# A nanobody at the surface of Pelagibaculum spongiae DnaK

The starting design was a 118-residue nanobody, modelled with all three CDR loops against a largely helical site on its target, a Pelagibaculum spongiae sequence annotated as molecular chaperone DnaK.

Target sequence: MLGIRYKKLRWWLQIMASNQLIQDTLDSLREQLQAELVQGNDSAAAVELDQNKVGRLSRMDAMQQQAMQQARLRSIQKRLSDIHRAEEALQHDEYGLCEECGEAISKQRMQVRPESVLCIGCAEKMEH

Starting nanobody: QVQLVETGGGLVQPGGSLKLSCAASGSTFILVAMGWYRQAPGKQRELVATMLPKDRIISEDSVKGRFTISRDNAKNTVYLQMNSLKPEDTAVYYCNARPLLPEGDGYWGQGTQVTVSS

The predicted pose of the binder on its target:
Amino acid sequence: MLGIRYKKLRWWLQIMASNQLIQDTLDSLREQLQAELVQGNDSAAAVELDQNKVGRLSRMDAMQQQAMQQARLRSIQKRLSDIHRAEEALQHDEYGLCEECGEAISKQRMQVRPESVLCIGCAEKMEH
Amino acid sequence: QVQLVETGGGLVQPGGSLKLSCAASGSTFILVAMGWYRQAPGKQRELVATMLPKDRIISEDSVKGRFTISRDNAKNTVYLQMNSLKPEDTAVYYCNARPLLPEGDGYWGQGTQVTVSS
Repeated sequence: MLGIRYKKLRWWLQIMASNQLIQDTLDSLREQLQAELVQGNDSAAAVELDQNKVGRLSRMDAMQQQAMQQARLRSIQKRLSDIHRAEEALQHDEYGLCEECGEAISKQRMQVRPESVLCIGCAEKMEH
Repeated sequence: QVQLVETGGGLVQPGGSLKLSCAASGSTFILVAMGWYRQAPGKQRELVATMLPKDRIISEDSVKGRFTISRDNAKNTVYLQMNSLKPEDTAVYYCNARPLLPEGDGYWGQGTQVTVSS
């Protein structure tokens, strides 16, 4: 035994596997993404206001910047939607199962993106 | 793959203070728990304090009111402010970090010595 008392270790492991820990992790991620969304909207609005005063090449650069910011905002919004879907799965004892094929989503994928609702294979299909 | 680097240990008189730091690097995993354990000579490693999501704190009763844990998520760093130190606090302090759905105990630092002595 590596020196952690059995009672404290068992209690600690129970906490780390609890549905409450998963929900709290999703809550914290939602808060982070919502803050990023508000910041991104302010930057996108400022870019739109300036476009009427710029020349052709500067206008093309501004339109490219706007497109990149809008893609970022769509990604954040997709992650927020995935959080909601992951919460629904948690409430129905289906957290960690792919919505499309029903296979378990890898631990590594869930550790990077706890909001994941598709395995990597199904997620790649959906990107087309 | 995750590396934990502890700093801030040392020798201090009873009643003194130390601040430990532990920075995590080497992975994109979300570390859902970061905290501190300690091991005194001849004893088993024990939880000191850990921080969970939504700033929930779990700490040993003997350190409540004296030790304060905090976390800077942008730096992936956890801190332990230790005040009113006693000789009984002498131990090697280990940083621990855990991803969601861990295998075993998660990740451990190498430890930093804290010695409280006259």

Every structure and every effect on binding described here was predicted by computer, and none was measured. Residues are numbered sequentially along each chain, without an antibody numbering scheme, and belong to the binder unless marked as the target's.

In CDR1, F29 lay against target Q111 and V112, while I30 formed a backbone hydrogen bond with target Q111. In CDR2, P53 rested on target L21, D24 and T25, and K54 and R56 made salt bridges to the acidic patch at target D24 and D27. A33, T50 and R98 gathered around target W12. CDR3 also reached target I22 through L100 and offered backbone hydrogen bonds to target Q111.

## The flanks of CDR3 and the neighbouring loops

D105F made predicted binding far weaker than that of the starting design. The aspartate had only grazed target L9. A phenyl ring might seem a better partner for leucine, but the variant could not be placed reliably on the target, leaving no contacts to explain the loss.

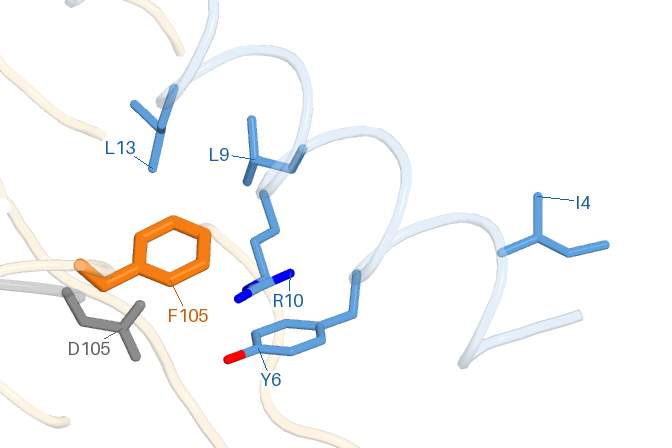
D105F beside target I4, L9 and L13, with the old side chain gray, the new one orange and target residues blue. Only one of the repeated predictions is pictured each time, with dashes for its possible hydrogen bonds; some don't hold up in repeat predictions, and the text doesn't count them.

F29S+D105T was also expected to be a far weaker binder, and its position on the target was uncertain. Serine removed the ring that had covered target Q111 and V112, while threonine removed the charge near target L9. Lost packing was a plausible cause, although the two effects could not be separated.

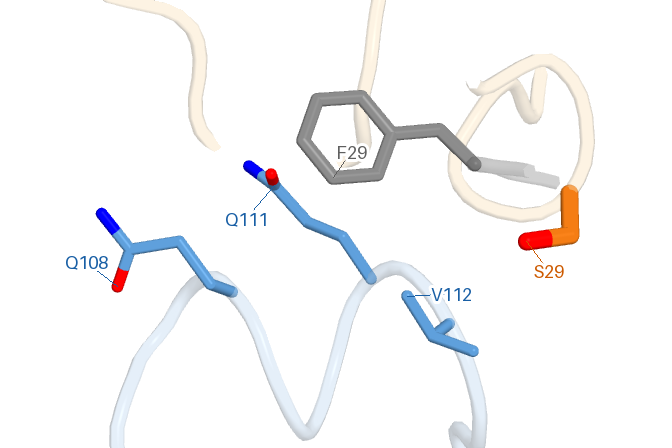
F29S laid onto the earlier design's pose, near target Q108, Q111 and V112.

With P53Y+D105N, predicted binding was again far weaker, and no dependable complex emerged. Tyrosine may have been too large for the place proline occupied against target L21, D24 and T25. However, every variant so far had also lost D105, so tyrosine could not take the blame alone.

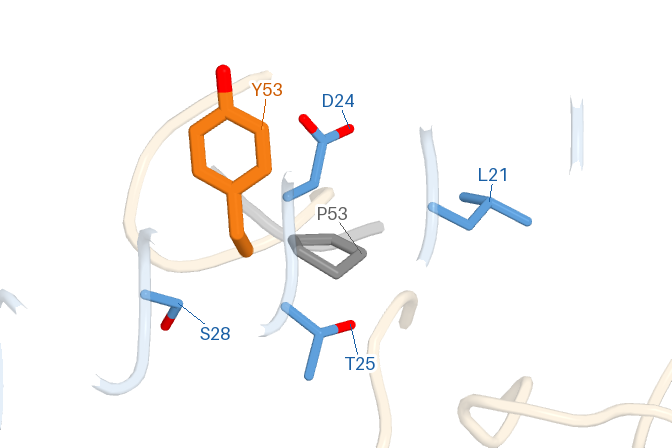
P53Y beside target L21, D24, T25 and S28.

R98Q gave stronger predicted binding and became the best design so far. Arginine had lain against target W12 and M16, whereas glutamine touched only the methionine. The benefit may have come from removing a long, charged side chain from a nonpolar patch where it made no salt bridge.

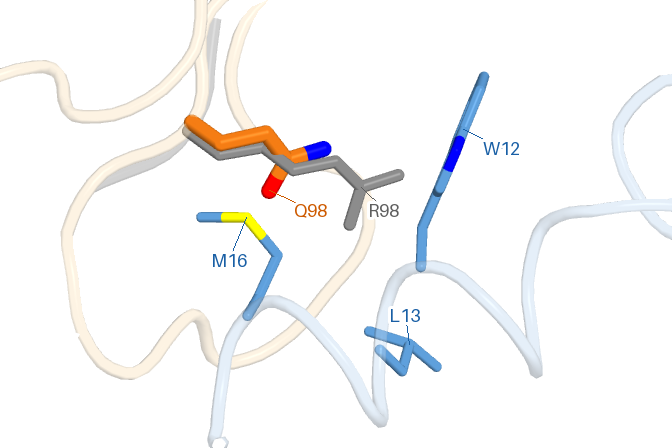
R98Q near target W12, L13 and M16.

## CDR2 and the helical face

Added to the R98Q design, P53F+L100F made predicted binding far weaker. P53 had fitted against target L21, D24 and T25, and L100 had touched target I22 while its backbone bonded to target Q111. Neither new ring could be located with confidence. This second setback involving an aromatic residue at 53 suggested limited room there, without proving it.

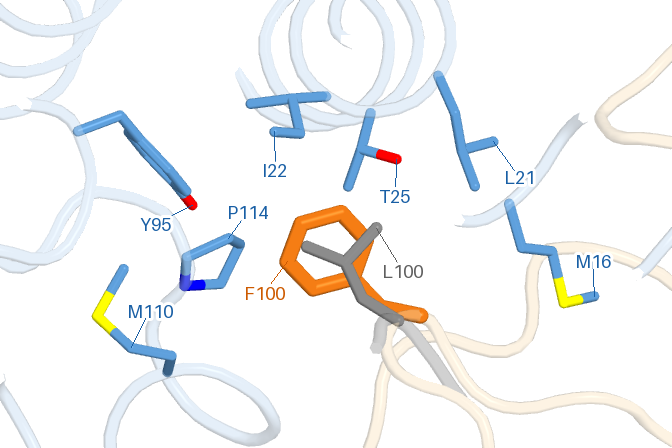
L100F among target I22, T25, Y95, M110 and P114.

The L52S variant was expected to be a far weaker binder. Leucine had made only glancing contact with target I15 and M16, yet with serine the nanobody had no reliable placement. Such slight contacts did not explain the size of the loss; leucine may have supported the shape of CDR2.

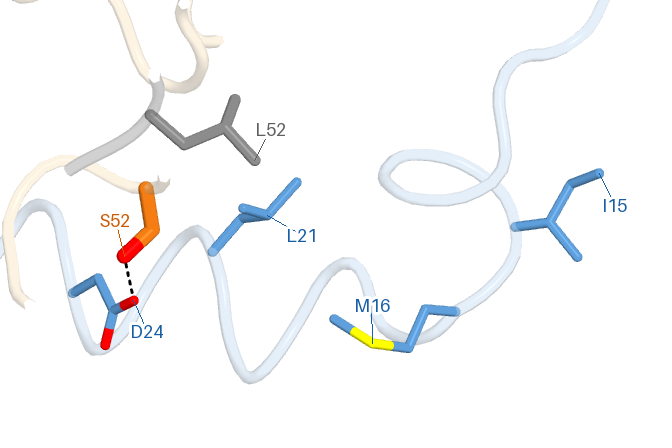
L52S near target I15, M16, L21 and D24.

## The base of CDR3 and the CDR1 edge

Predicted binding was weaker with N96A. Neither asparagine nor alanine touched the target consistently, but the nanobody shifted. T50 left target W12, I58 left target W11, and E60 lost a salt bridge to target K8. N96 therefore seemed to act indirectly, perhaps by bracing the base of CDR3.

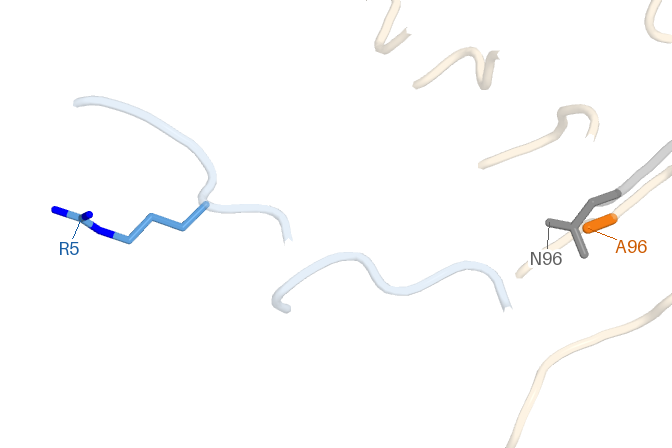
N96A shown with target R5.

I30T produced far weaker predicted binding. Isoleucine had rested on target P114 while its backbone paired with that of target Q111; the threonine variant yielded no trustworthy complex. Threonine retains the backbone groups and branched shape but is smaller and more polar, which pointed to a need for hydrophobic bulk beside the target proline.

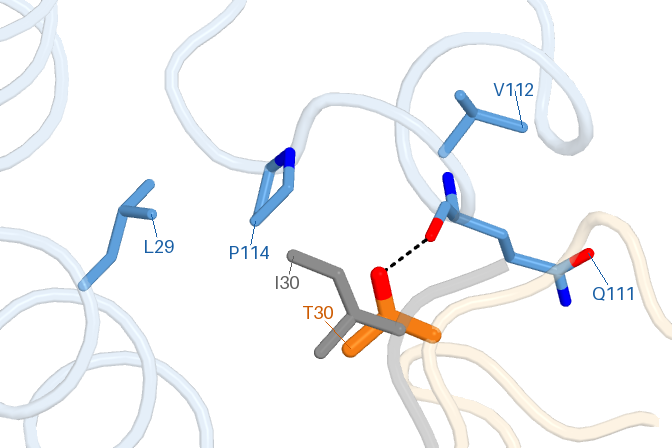
I30T near target L29, Q111, V112 and P114.

F29V+D105F was expected to be a stronger binder, and both replacements were carried forward with R98Q. F29 had touched target Q108, Q111 and V112, of which valine kept only Q111. Where D105 had skimmed target M1 and L9, phenylalanine settled among the hydrophobic side chains of target L2, I4 and L9. The framework joined in, with Q44 meeting target G3 and W108 meeting target I4, although R56 lost its salt bridge to target D24.

A broader nonpolar contact with the target's N-terminal segment plausibly outweighed the losses. Since D105F alone had fared badly in the starting design, any benefit apparently depended on Q98, V29 or both.

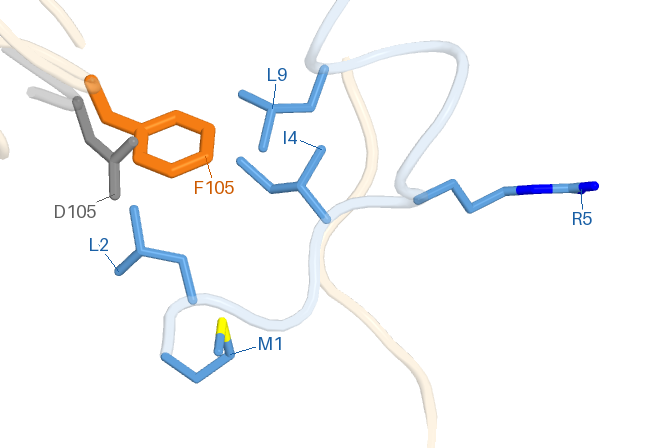
D105F beside target M1, L2, I4, R5 and L9.

## Around target L21 and T25

P53V left predicted binding about the same, and proline was retained. Valine touched target D24 but gave up proline's contacts with target L21 and T25, while V32 picked up target L21. A compact substitute seemed tolerable, perhaps because a neighbour covered part of the vacated surface.

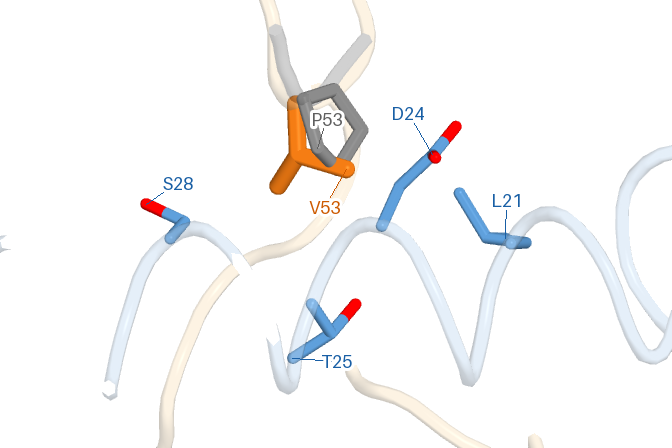
P53V beside target L21, D24, T25 and S28.

For V32T+A33V, predicted binding was weaker. Position 32 exchanged contact with target T25 for target L21, and position 33 stayed against target W12 and M16. A hydroxyl beside leucine or extra bulk beside tryptophan could each have been unfavourable, but the pair did not distinguish between them.

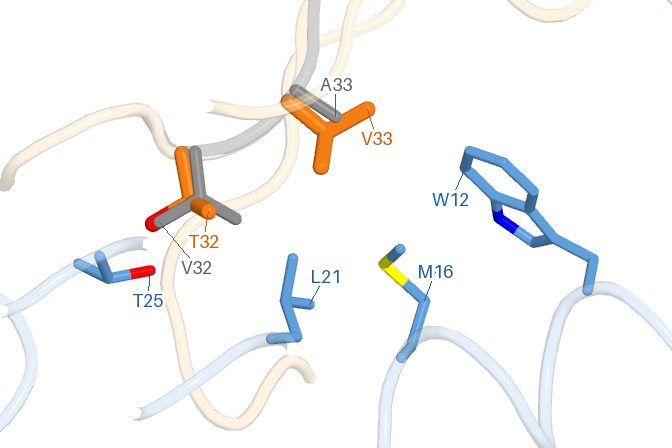
V32T+A33V near target W12, M16, L21 and T25.

## Polar partners and the surface around target W12

P102E strengthened predicted binding and joined the best design so far. Proline had leaned on target M16, whereas glutamate formed a hydrogen bond with target Q111. L101 lost its backbone bond to that same glutamine, and Q98 gained contact with target W12. A carboxylate is a good acceptor for a glutamine amide, and removing proline may also have let the loop settle differently.

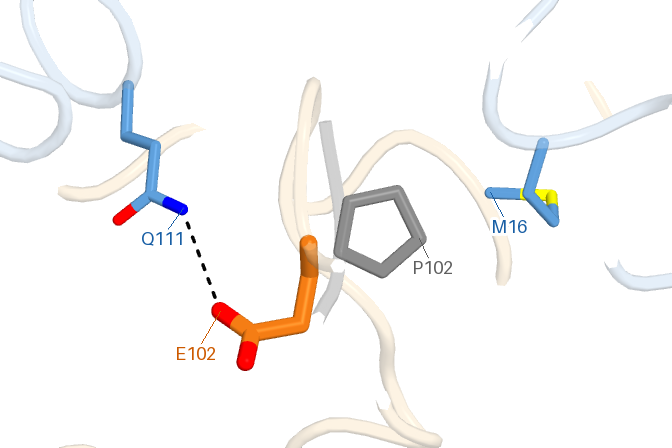
P102E with target M16 and Q111.

A33L+F105R was expected to be a far weaker binder. Alanine had touched target M16, and leucine reached target W12 and L21 as well. Arginine, however, abandoned the phenyl ring's place against target L9 and W12 and merely brushed target M1 and L2. E102 lost its bond to target Q111, although R56 regained its salt bridge to target D24. Lost aromatic packing, crowding at 33 or both could have been responsible.

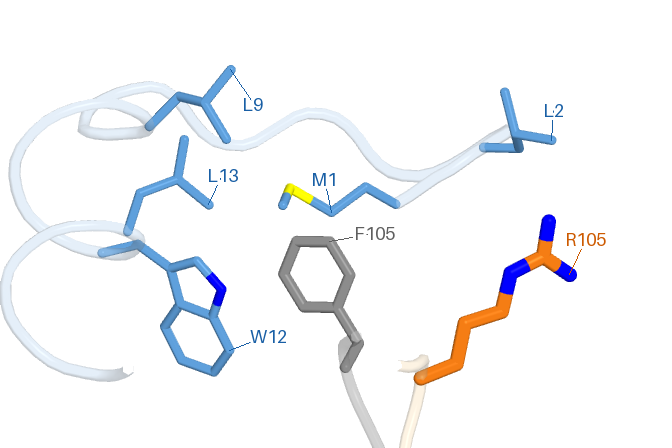
F105R near target M1, L2, L9, W12 and L13.

K54R+F105D weakened predicted binding. Lysine had formed salt bridges with target D24 and D27; arginine touched both but bridged only to D27. Aspartate at 105 left target L9 and W12 and scarcely reached target G3. Q98 also parted from target W12, and E102 from target Q111. Both variants that replaced F105 with a charged residue had thus lost ground, consistent with a useful hydrophobic contact, though neither isolated it.

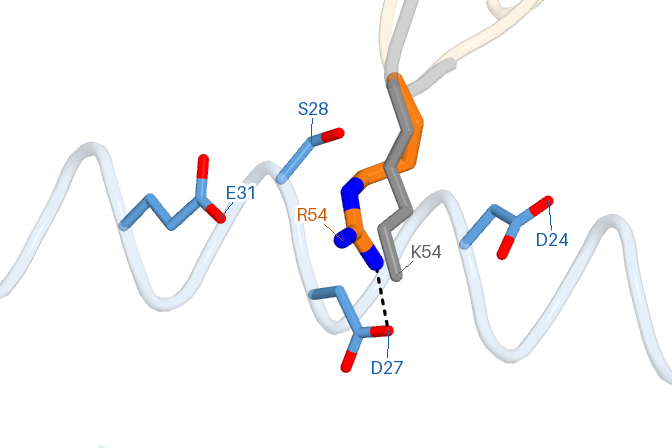
K54R beside target D24, D27, S28 and E31.

## Between target T25 and P114

I30A+T50F was expected to be a weaker binder. Alanine lost both the backbone bond to target Q111 and the packing against target P114, making only faint contact with target S28. Phenylalanine at 50 touched target W12, as threonine had. New contact between L47 and target W12 and a salt bridge from E103 to target K107 did not compensate. The result agreed with I30T in favouring isoleucine, although T50F may have contributed.

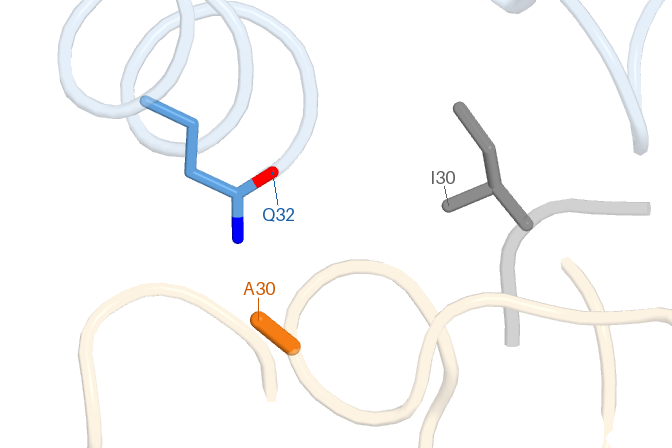
I30A near target Q32, with the old binder laid onto the new pose.

P53V, now in the design carrying E102, left predicted binding essentially unchanged. Valine again kept target D24 while releasing target L21 and T25. V32 gained contact with target L21 and L100 lost it, a rearrangement with no evident net benefit, so proline stayed.

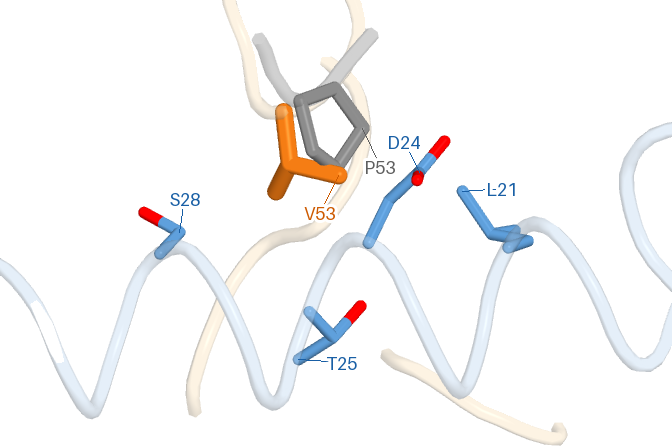
P53V shown with target L21, D24, T25 and S28.

With T28P+L100F, predicted binding was stronger, and the pair entered the best design so far. Proline sat against target V112, which threonine had hardly reached. Leucine at 100 had touched target L21 and I22; phenylalanine spanned target I22, T25, Y95, M110 and P114 while preserving the backbone bond to target Q111. L101 gained contact with target I22, and P99 lost contact with target Q111.

The ring appeared to fill a largely hydrophobic pocket more completely, though P28 may have shared the credit. The earlier setback with L100F might therefore have reflected its partner P53F or the different surrounding sequence.

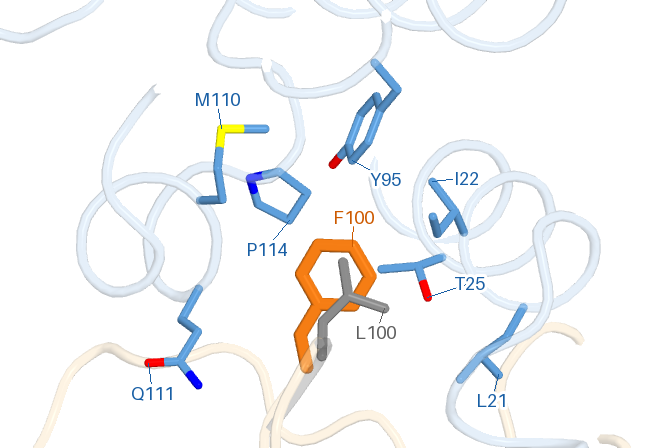
L100F among target L21, I22, T25, Y95, M110, Q111 and P114.

In this background, P53V was expected to bind about as well as the best design so far and was not adopted. Of proline's partners, valine retained only target D24. L52 lost contact with target W12 and K54 lost its backbone hydrogen bond to target S28, and the contacts did not show why this cost so little.

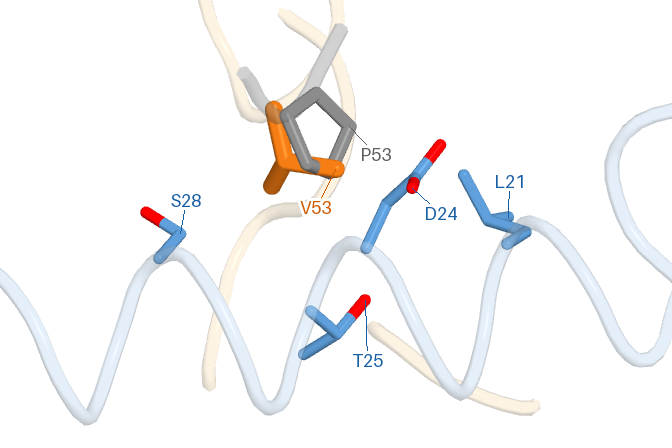
P53V next to target L21, D24, T25 and S28.

## The whole interface

The best design overall carried T28P+F29V+R98Q+L100F+P102E+D105F. It was expected to be a far stronger binder than the starting nanobody, and its interface was modelled with confidence.

Final nanobody: QVQLVETGGGLVQPGGSLKLSCAASGSPVILVAMGWYRQAPGKQRELVATMLPKDRIISEDSVKGRFTISRDNAKNTVYLQMNSLKPEDTAVYYCNAQPFLEEGFGYWGQGTQVTVSS

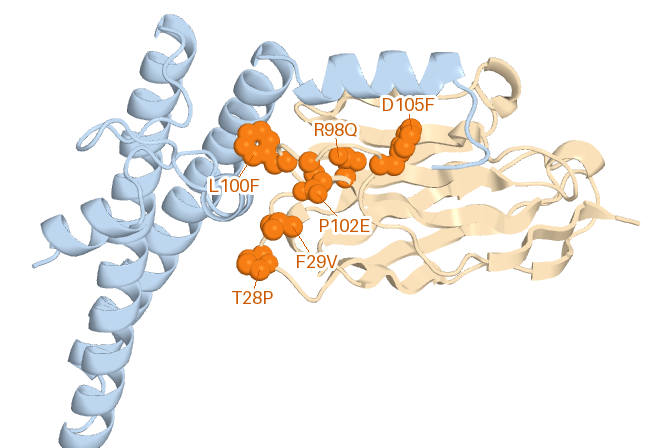
The final complex, with the target pale blue, the binder pale orange and side chains that differ from the start as orange spheres.

The predictions favoured hydrophobic coverage of two regions. Around target I22, M110 and P114, this came from aromatic F100, flanked by aliphatic I30 and L101, with compact P28 and V29 nearby at target V112 and Q111. Around target I4, L9 and W12, it came from aromatic F105, supported by W108 and L52, with small A33 and neutral Q98 against the target tryptophan. Both phenylalanines were favoured only in combination with other replacements.

Polar partners completed the preferred interface. Target Q111 formed hydrogen bonds with the backbones of I30 and F100 and with E102. Positive K54 faced target D24 and D27, while the framework's acidic E46 and E60 paired with target R5 and K8.

The predictions argued against small polar residues at 30 and 52, and against trimming N96 to alanine despite its lack of steady target contact. Position 53 accepted either proline or valine. Less certainly, because the evidence came from paired replacements, they discouraged aromatic rings at 53, extra bulk at 33 and a charge at 105 once its hydrophobic contacts had formed.